The target is a bacterial acylphosphatase.

Target sequence: MEDNTKIKVIISGRVQGVFYRAHTKDEADRLDIKGYVKNLPNGCVEAVFQGQAKAVSQMTDWCRKGPGAARVDHVLAEKIKKLSEYKDFEIRY

Starting antibody Fv, numbered sequentially along each chain: VH: EVQLVQSGAEVKKPGESLRISCKGSGYSFTDQIIEWVRQMPGKGLEWMGDINLYNSYATYSPSFQGHVTISADKSISTAYLQWSSLKASDTAMYYCARPGPLDSNAFEYWGQGTLVTVSS VL: DIVMTQTPLSLPVTPGEPASISCKSSQSLPLNEDVEDNLTWYLQKPGQSPQLLIYWDEDRASGVPDRFSGSGSGTDFTLKISRVEAEDVGVYYCQNTASLPYTFGQGTKLEIK

Computed backbone of the complex, before any changes:
């Protein structure tokens, strides 16, 4: 609770149509991270990770690798000031 | 501990090619991005670009695109900065750096620098 | 590209006195009010590689003394040193770390007078 953080990432590259969101959910669930992942119209993937700072840092590092079918060109991180009420990590369409 | 070790200083003539290196160690999943920064003599820092070591994809600052090549050998956690034909204006200190803290874009770890001197 | 403009470019200080360095970006660094500013500060001591001081505008890097603080929002950012010490001599740089390209300010040389 005290060290919870909320990070939004924009992931660019060949990251849509490669099961990126499904793998992101699997990893977020393993790390007990709440939030969401979705595809953007410009071809990027957007995700929000809320959880303990160390876990969120591990999650954003995973995003730089991605699933084996992806080519991750860049991960841009933004720290969000206000925490949200997330029940789980969800894929948004 | 995280370390970035750069290749040694270089003295070159205009028109020569050069590749300098930056090898990361002391981490496993956090060594995937290497940044390159130029510092001309007596001048400030300039971001040149970076490379994702997982897939060797390089991103360039517009000021440097087409002027240098950033590449990598992910099997040895090493990034490279390369010129095909050096100019005197390429004389500078070149740093590699790694982003961190991991949830930011800030450059937490820096190499020792590689001084490149290009003179006739 | 976002241009980062630092003032002053040279900052002579007396030991024990406060110091303040301004950094202005040509565009707002956050996309909206709910996002922390991703503005980064470095110190390059004479003859050394740069070292990270502040990230996310106000978070101190590991090992950085609490006399260093960052503040600001939007386009206007400030690094403050509450009591300058001799070891603080060097060139301070701000950097846009909110979006590509990650441009630096010109630097502010802090000197003991």
């Amino acid at each position: 609770m005290e060290d919870n953080t909320k990070i939004k990432v924009i992931i660019s590259g060949r990251v849509q149509g490669v099961f990126y969101r499904a793998h992101t959910k699997d990893e977020a669930d393993r790390l007990d991270i709440k939030g969401y992942v979705k595809n953007l119209p410009n071809g990027c993937v957007e995700a929000v990770f809320q959880g303990q700072a160390k876990a969120v840092s591990q999650m954003t590092d995973w995003c730089r690798k991605g699933p084996g079918a992806a080519r991750v060109d860049h991960v841009l991180a933004e720290k969000i000031k206000k925490l949200s009420e997330y029940k789980d990590f969800e894929i948004r369409y | 501990e995280v370390q970035l070790v750069q290749s040694g200083a270089e003295v070159k003539k205009p028109g020569e090619s050069l590749r300098i290196s930056c090898k990361g160690s002391g981490y496993s999943f956090t060594d995937q991005i290497i940044e390159w920064v130029r510092q001309m003599p007596g001048k400030g820092l300039e971001w040149m670009g970076d490379i994702n070591l997982y897939n060797s994809y390089a991103t360039y600052s517009p000021s440097f695109q087409g002027h240098v090549t950033i590449s990598a050998d992910k099997s040895i956690s090493t990034a490279y900065l390369q010129w095909s034909s050096l100019k005197a204006s390429d004389t500078a200190m070149y740093y590699c750096a790694r982003p961190g803290p991991l949830d930011s874009n800030a450059f937490e770890y820096w190499g020792q620098g590689t001084l490149v001197t290009v003179s006739s | 590209d976002i241009v980062m403009t630092q003032t002053p470019l040279s900052l002579p200080v007396t030991p024990g006195e406060p110091a303040s360095i301004s950094c202005k970006s040509s565009q707002s660094l956050p996309l909206n009010e709910d996002v922390e500013d991703n503005l980064t500060w470095y110190l390059q001591k004479p003859g050394q590689s740069p070292q990270l001081l502040i990230y996310w505008d106000e978070d101190r890097a590991s090992g950085v003394p609490d006399r260093f603080s960052g503040s600001g929002s939007g386009t206007d950012f400030t690094l403050k040193i509450s009591r300058v010490e001799a070891e603080d001599v060097g060139v301070y740089y701000c950097q846009n770390t909110a979006s590509l390209p990650y441009t630096f300010g010109q630097g502010t040389k802090l000197e003991i007078k």

All structures and binding effects here are computed estimates, and none has been tested by experiment.

The first candidate makes the heavy-chain substitutions T30R, Y54R, L102K and D103S. The predicted outcome for binding is a decline. In the reference (the best design so far, here the start), CDR-H2 Tyr54 packs against Arg64 and Lys65 on a target helix. An arginine there might be repelled, but no reliable pose emerges to check this.

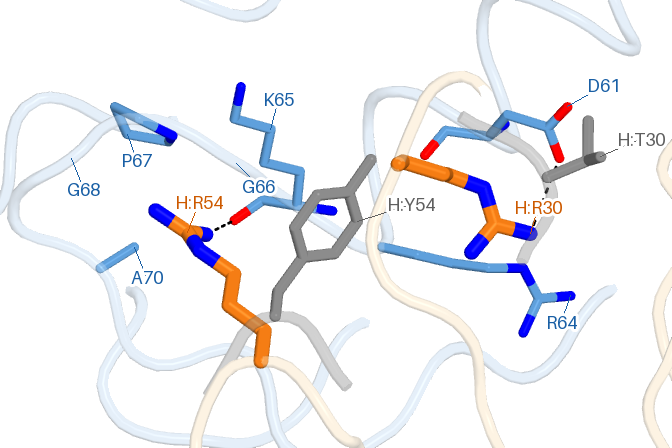
Heavy-chain Y54R and T30R near target Asp61, Arg64 and Lys65, with old side chains gray, new ones orange and target residues blue. Dashes in these pictures mark polar contacts in a single prediction; the discussion ignores those that don't recur across predictions.

With heavy-chain T30Y and light-chain S99I, the Fv is predicted to bind more loosely. Thr30 only grazes target Asp61, and Ser99 target Leu76. Both replacements are bulkier, but the pose is too uncertain to show crowding.

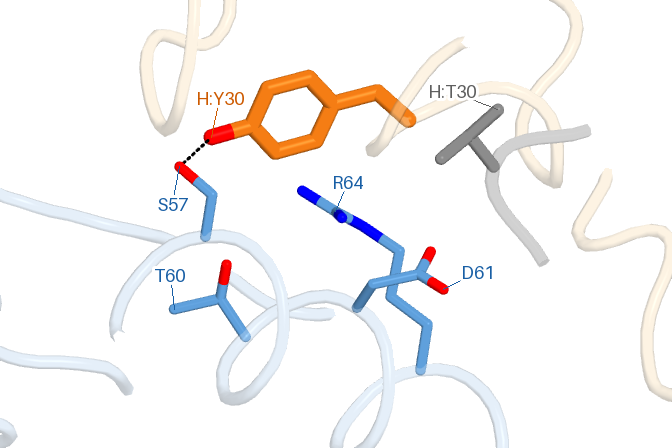
Heavy-chain T30Y with target Ser57, Thr60, Asp61 and Arg64.

For heavy-chain Q32H, predicted affinity roughly matches the reference. CDR-H1 Gln32 brushes target Asp61 and histidine makes no lasting contact, so little seems at stake. The reference stays.

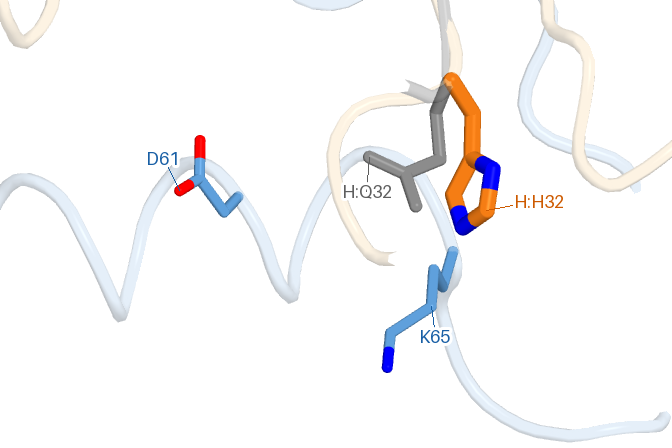
Heavy-chain Q32H with target Asp61 and Lys65.

Next come heavy-chain Y54F, Y57S and L102F with light-chain L100M. The predicted outcome is a steep decline. Serine lacks the ring that Tyr57 lays against target Asp73, and Leu100's packing on target His74 may change too. Without a dependable pose, the cause stays open.

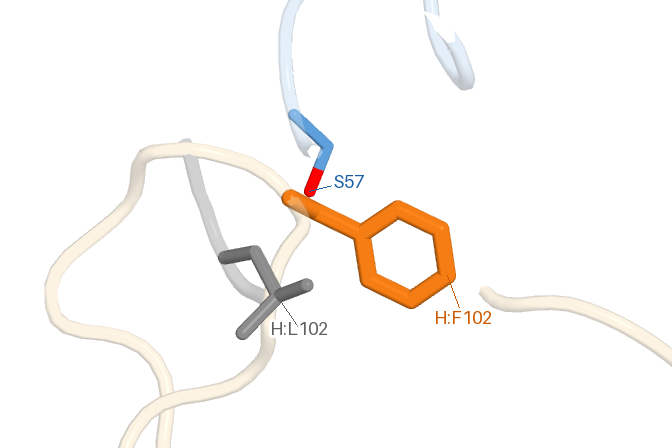
Heavy-chain L102F with target Ser57.

Heavy-chain F29W with light-chain D34T, S99I and L100I is modelled to bind much more loosely. Asp34 pairs backbone to backbone with target Lys81, and Leu100 rests on target His74. Beta-branched replacements could reshape their loops, though the complex is too poorly defined to tell.

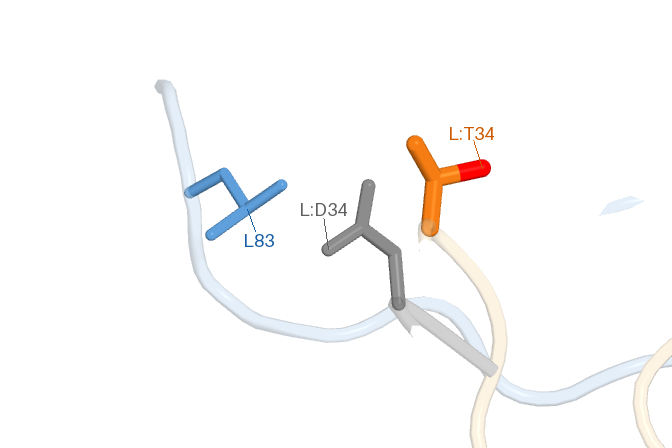
Light-chain D34T with target Leu83.

For light-chain V35L, predicted affinity falls far below the reference. CDR-L1 Val35 packs against Glu78 on a target strand. The leucine variant yields no trustworthy pose, and the contacts do not explain so large an effect.

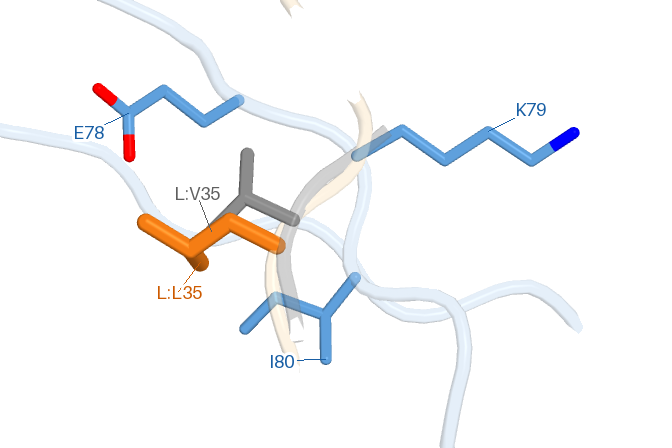
Light-chain V35L with target Glu78, Lys79 and Ile80.

The next candidate combines heavy-chain F29E and light-chain L31N. The predicted outcome is essentially no change. Faint contacts with target Lys65 and Glu78, respectively, disappear, suggesting that both positions are peripheral. Neither substitution is kept.

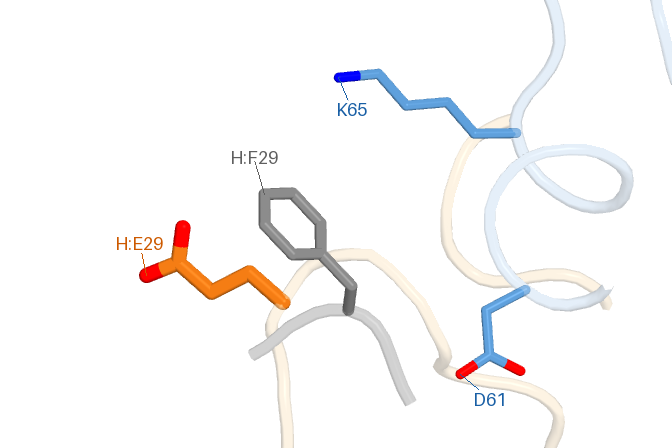
Heavy-chain F29E with target Asp61 and Lys65.

With heavy-chain I33N, the Fv is predicted to bind more tightly. CDR-H1 Ile33 packs against target Arg64, whereas asparagine only skims Arg64 and His74. Heavy-chain Asp50, however, gains a hydrogen bond to target His74, so a polar neighbor may help it engage. This becomes the reference.

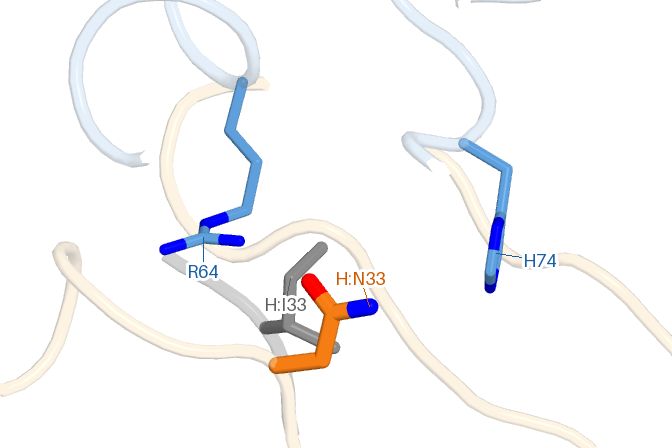
Heavy-chain I33N with target Arg64 and His74.

For light-chain S99R, predicted affinity drops below the reference. CDR-L3 Ser99 lightly touches target Leu76, and arginine finds no steady partner. A long, charged side chain may suit this nonpolar spot poorly, since the lost contact alone explains little.

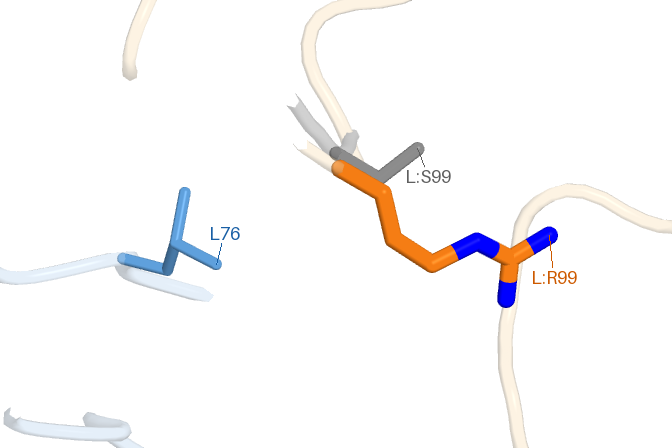
Light-chain S99R with target Leu76.

Heavy-chain D31N, Y57H and L102I are introduced with light-chain E36V. The predicted outcome is an improvement. Asn31 removes a negative charge beside target Asp61 and packs against it, retaining the backbone hydrogen bond to Arg64. His57 gives up packing on target Arg71 but adds a hydrogen bond to Asp73, and Ile102 settles against target Ser57.

Val36 preserves the backbone pairing with target Lys79 and the packing on Lys79 and Lys81, so glutamate's charge appears dispensable. Charge relief and the new hydrogen bond are plausible contributors, but neither is isolated. All four substitutions enter the reference.

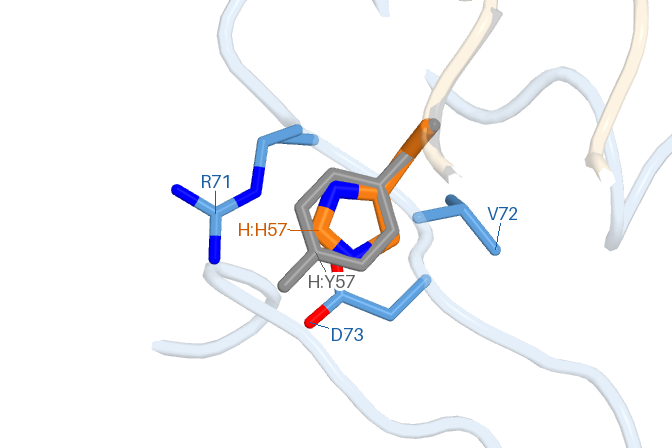
Heavy-chain Y57H with target Arg71, Val72 and Asp73.

Heavy-chain D50E, T59K and D103E with light-chain L100I is expected to bind much more loosely. Glu50 loses the hydrogen bond to target His74, while Lys59 and Ile100 largely withdraw from that histidine. Glu103 forms a salt bridge with target Arg64, but loses the hydrogen bond to Thr60 and approaches the like-charged Asp61. The salt bridge apparently cannot offset these costs.

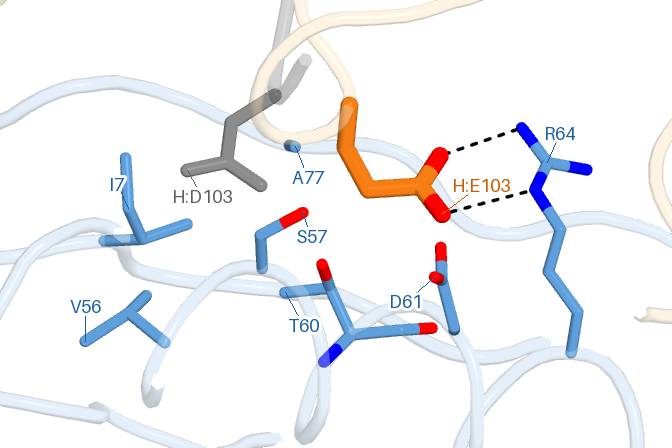
Heavy-chain D103E with target Ser57, Thr60, Asp61 and Arg64.

For heavy-chain Y54G, predicted affinity falls sharply. Tyr54 hydrogen-bonds to target Asp61 and covers Asp61, Arg64 and Lys65, and glycine keeps none of this. Heavy-chain Asn31 and Asn52 also lose hydrogen bonds to target Arg64 and Val72, respectively, suggesting that the ring steadies its neighbors.

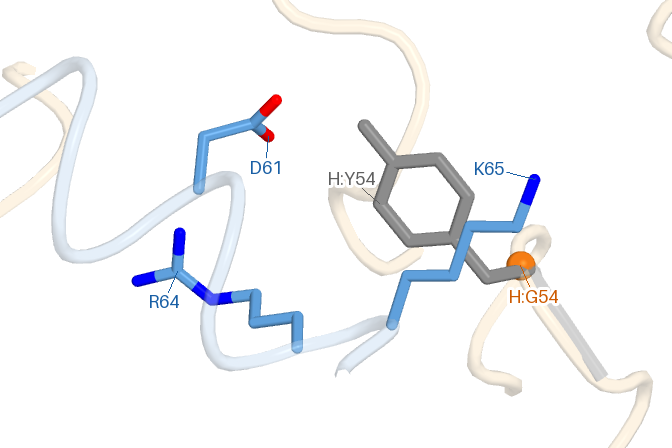
Heavy-chain Y54G with target Asp61, Arg64 and Lys65.

The following candidate carries heavy-chain N33S and N105F with light-chain E33D and A98V. The predicted outcome is a large decline. CDR-H3 Asn105 hydrogen-bonds to the backbone of target Ala77, which a phenylalanine side chain cannot do. That may matter, but no credible pose is available to apportion the loss.

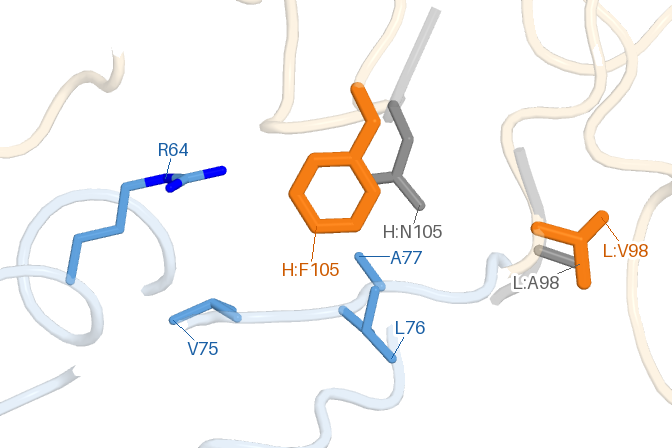
Heavy-chain N105F and light-chain A98V with target Arg64, Val75, Leu76 and Ala77.

With heavy-chain D103H and light-chain D34M, N38L and L100I, modelled binding is far looser. His103 loses the hydrogen bond to target Thr60, and Leu38 trades one to the target Ala77 backbone for packing on Glu78. Met34 and Ile100 preserve their predecessors' contacts, so the missing polar bonds are the likelier cause.

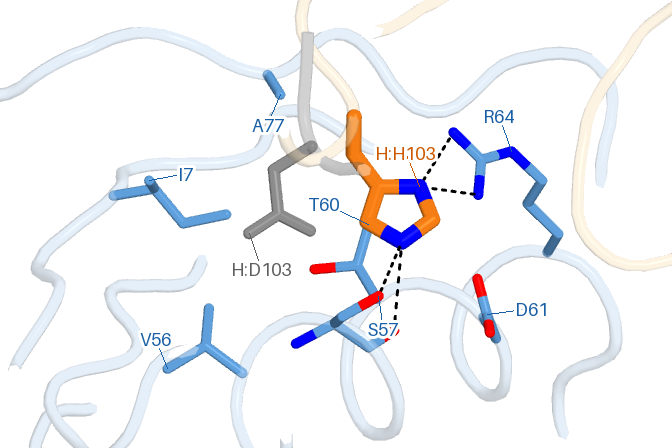
Heavy-chain D103H with target Ser57, Thr60, Asp61 and Arg64.

For heavy-chain P99F with light-chain Y102F, predicted affinity rises above the reference. Phe99 just reaches target Val75, where proline has no stable contact. Phe102 leaves target His74 but stays on the nonpolar Leu76.

On the heavy chain, Asn33 gains a hydrogen bond to the target Asp73 backbone, Asp50 packs on His74 and Asn105 on Leu76. A closer fit along this strand may outweigh the losses, which include light-chain Asp59's salt bridge to target Lys79. The pair is carried forward, its separate effects unresolved.

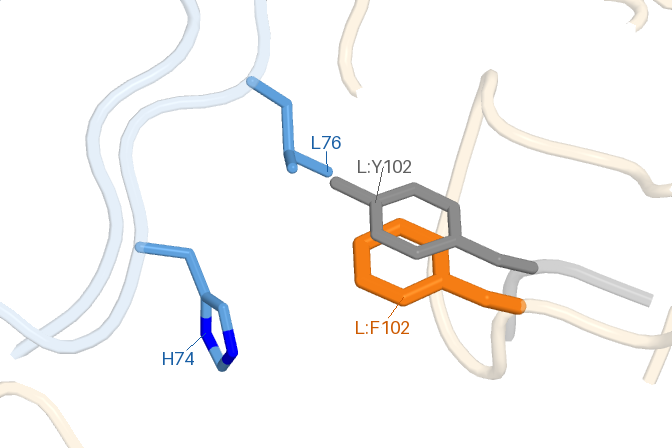
Light-chain Y102F with target His74 and Leu76.

Light-chain D34W and L100S are made together. The predicted outcome is a steep decline. Trp34 keeps the backbone pairing with target Lys81 and adds packing on Lys82, but Ser100 scarcely reaches target His74. Heavy-chain Asp103 also lets go of target Thr60. These central contacts probably count for more than added peripheral packing.

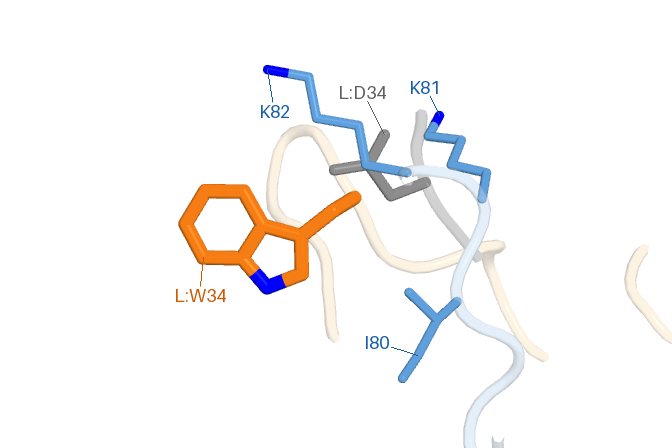
Light-chain D34W with target Ile80, Lys81 and Lys82.

Heavy-chain A106S with light-chain V35L is predicted to bind about like the reference. Ser106 makes no lasting contact, and Leu35 packs on target Glu78 and Ile80 just as valine does. Hydrogen bonds are both gained and lost elsewhere. Given its earlier result, V35L seems to depend on context. The reference stays.

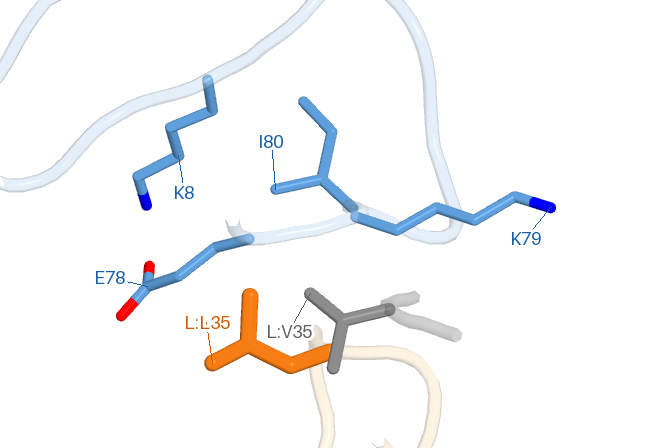
Light-chain V35L, with the old binder overlaid on the new pose, beside target Lys8, Glu78, Lys79 and Ile80.

For heavy-chain Y54L and D103E with light-chain L31I and F102S, predicted affinity falls far below the reference. Leu54 retains packing on target Arg64 and Lys65, and position 31 stays out of contact. Glu103 exchanges the Thr60 hydrogen bond and Arg64 salt bridge for contacts with target Ile7 and Ser57, again nearing Asp61. Ser102 abandons target Leu76. The substitutions at 103 and 102 are thus the likelier causes.

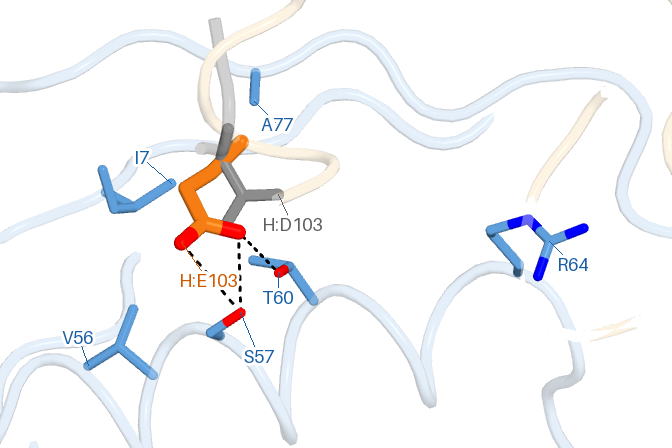
Heavy-chain D103E with target Ile7, Ser57, Thr60 and Arg64.

The best design carries heavy-chain D31N, I33N, Y57H, P99F and L102I with light-chain E36V and Y102F. Its interface is confidently modelled, and its predicted binding is far better than the start's.

Final sequence: VH: EVQLVQSGAEVKKPGESLRISCKGSGYSFTNQNIEWVRQMPGKGLEWMGDINLYNSHATYSPSFQGHVTISADKSISTAYLQWSSLKASDTAMYYCARFGPIDSNAFEYWGQGTLVTVSS VL: DIVMTQTPLSLPVTPGEPASISCKSSQSLPLNEDVVDNLTWYLQKPGQSPQLLIYWDEDRASGVPDRFSGSGSGTDFTLKISRVEAEDVGVYYCQNTASLPFTFGQGTKLEIK

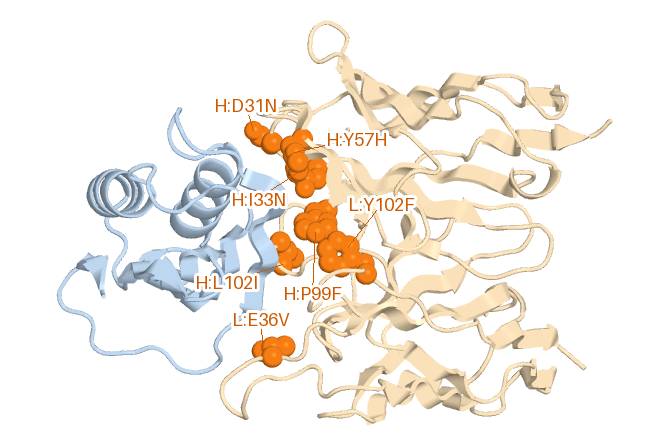
The whole final complex, with the target pale blue, the binder pale orange and side chains that differ from the start as orange spheres.

The predictions favor a binder that spans the target's helix around Arg64 and its strand from Val72 to Lys79. Against the helix, they favor heavy-chain Tyr54 for packing on Arg64 and Lys65, a short acidic Asp103 for Thr60 and Arg64, and a neutral residue at 31 beside Asp61.

Along the strand, they favor compact polar side chains. Heavy-chain Asn33, Asn52, Asn55 and Asn105 and light-chain Asn38 hydrogen-bond to the target backbone, while heavy-chain His57 and Asp50 engage target Asp73 and His74. Heavy-chain Thr59 and light-chain Leu100 cover His74, and light-chain Phe102 covers Leu76. Light-chain residues 34 and 36 pair with target Lys81 and Lys79 through their backbones, which appears to allow more side-chain freedom.

The models disfavor removing heavy-chain Tyr54's side chain or placing arginine at light-chain 99. With less certainty, because these changes come only in combination, they also disfavor replacing heavy-chain Asp103 or light-chain Leu100, bringing negative charge near target Asp61, and swapping the backbone-binding asparagines for hydrophobic residues.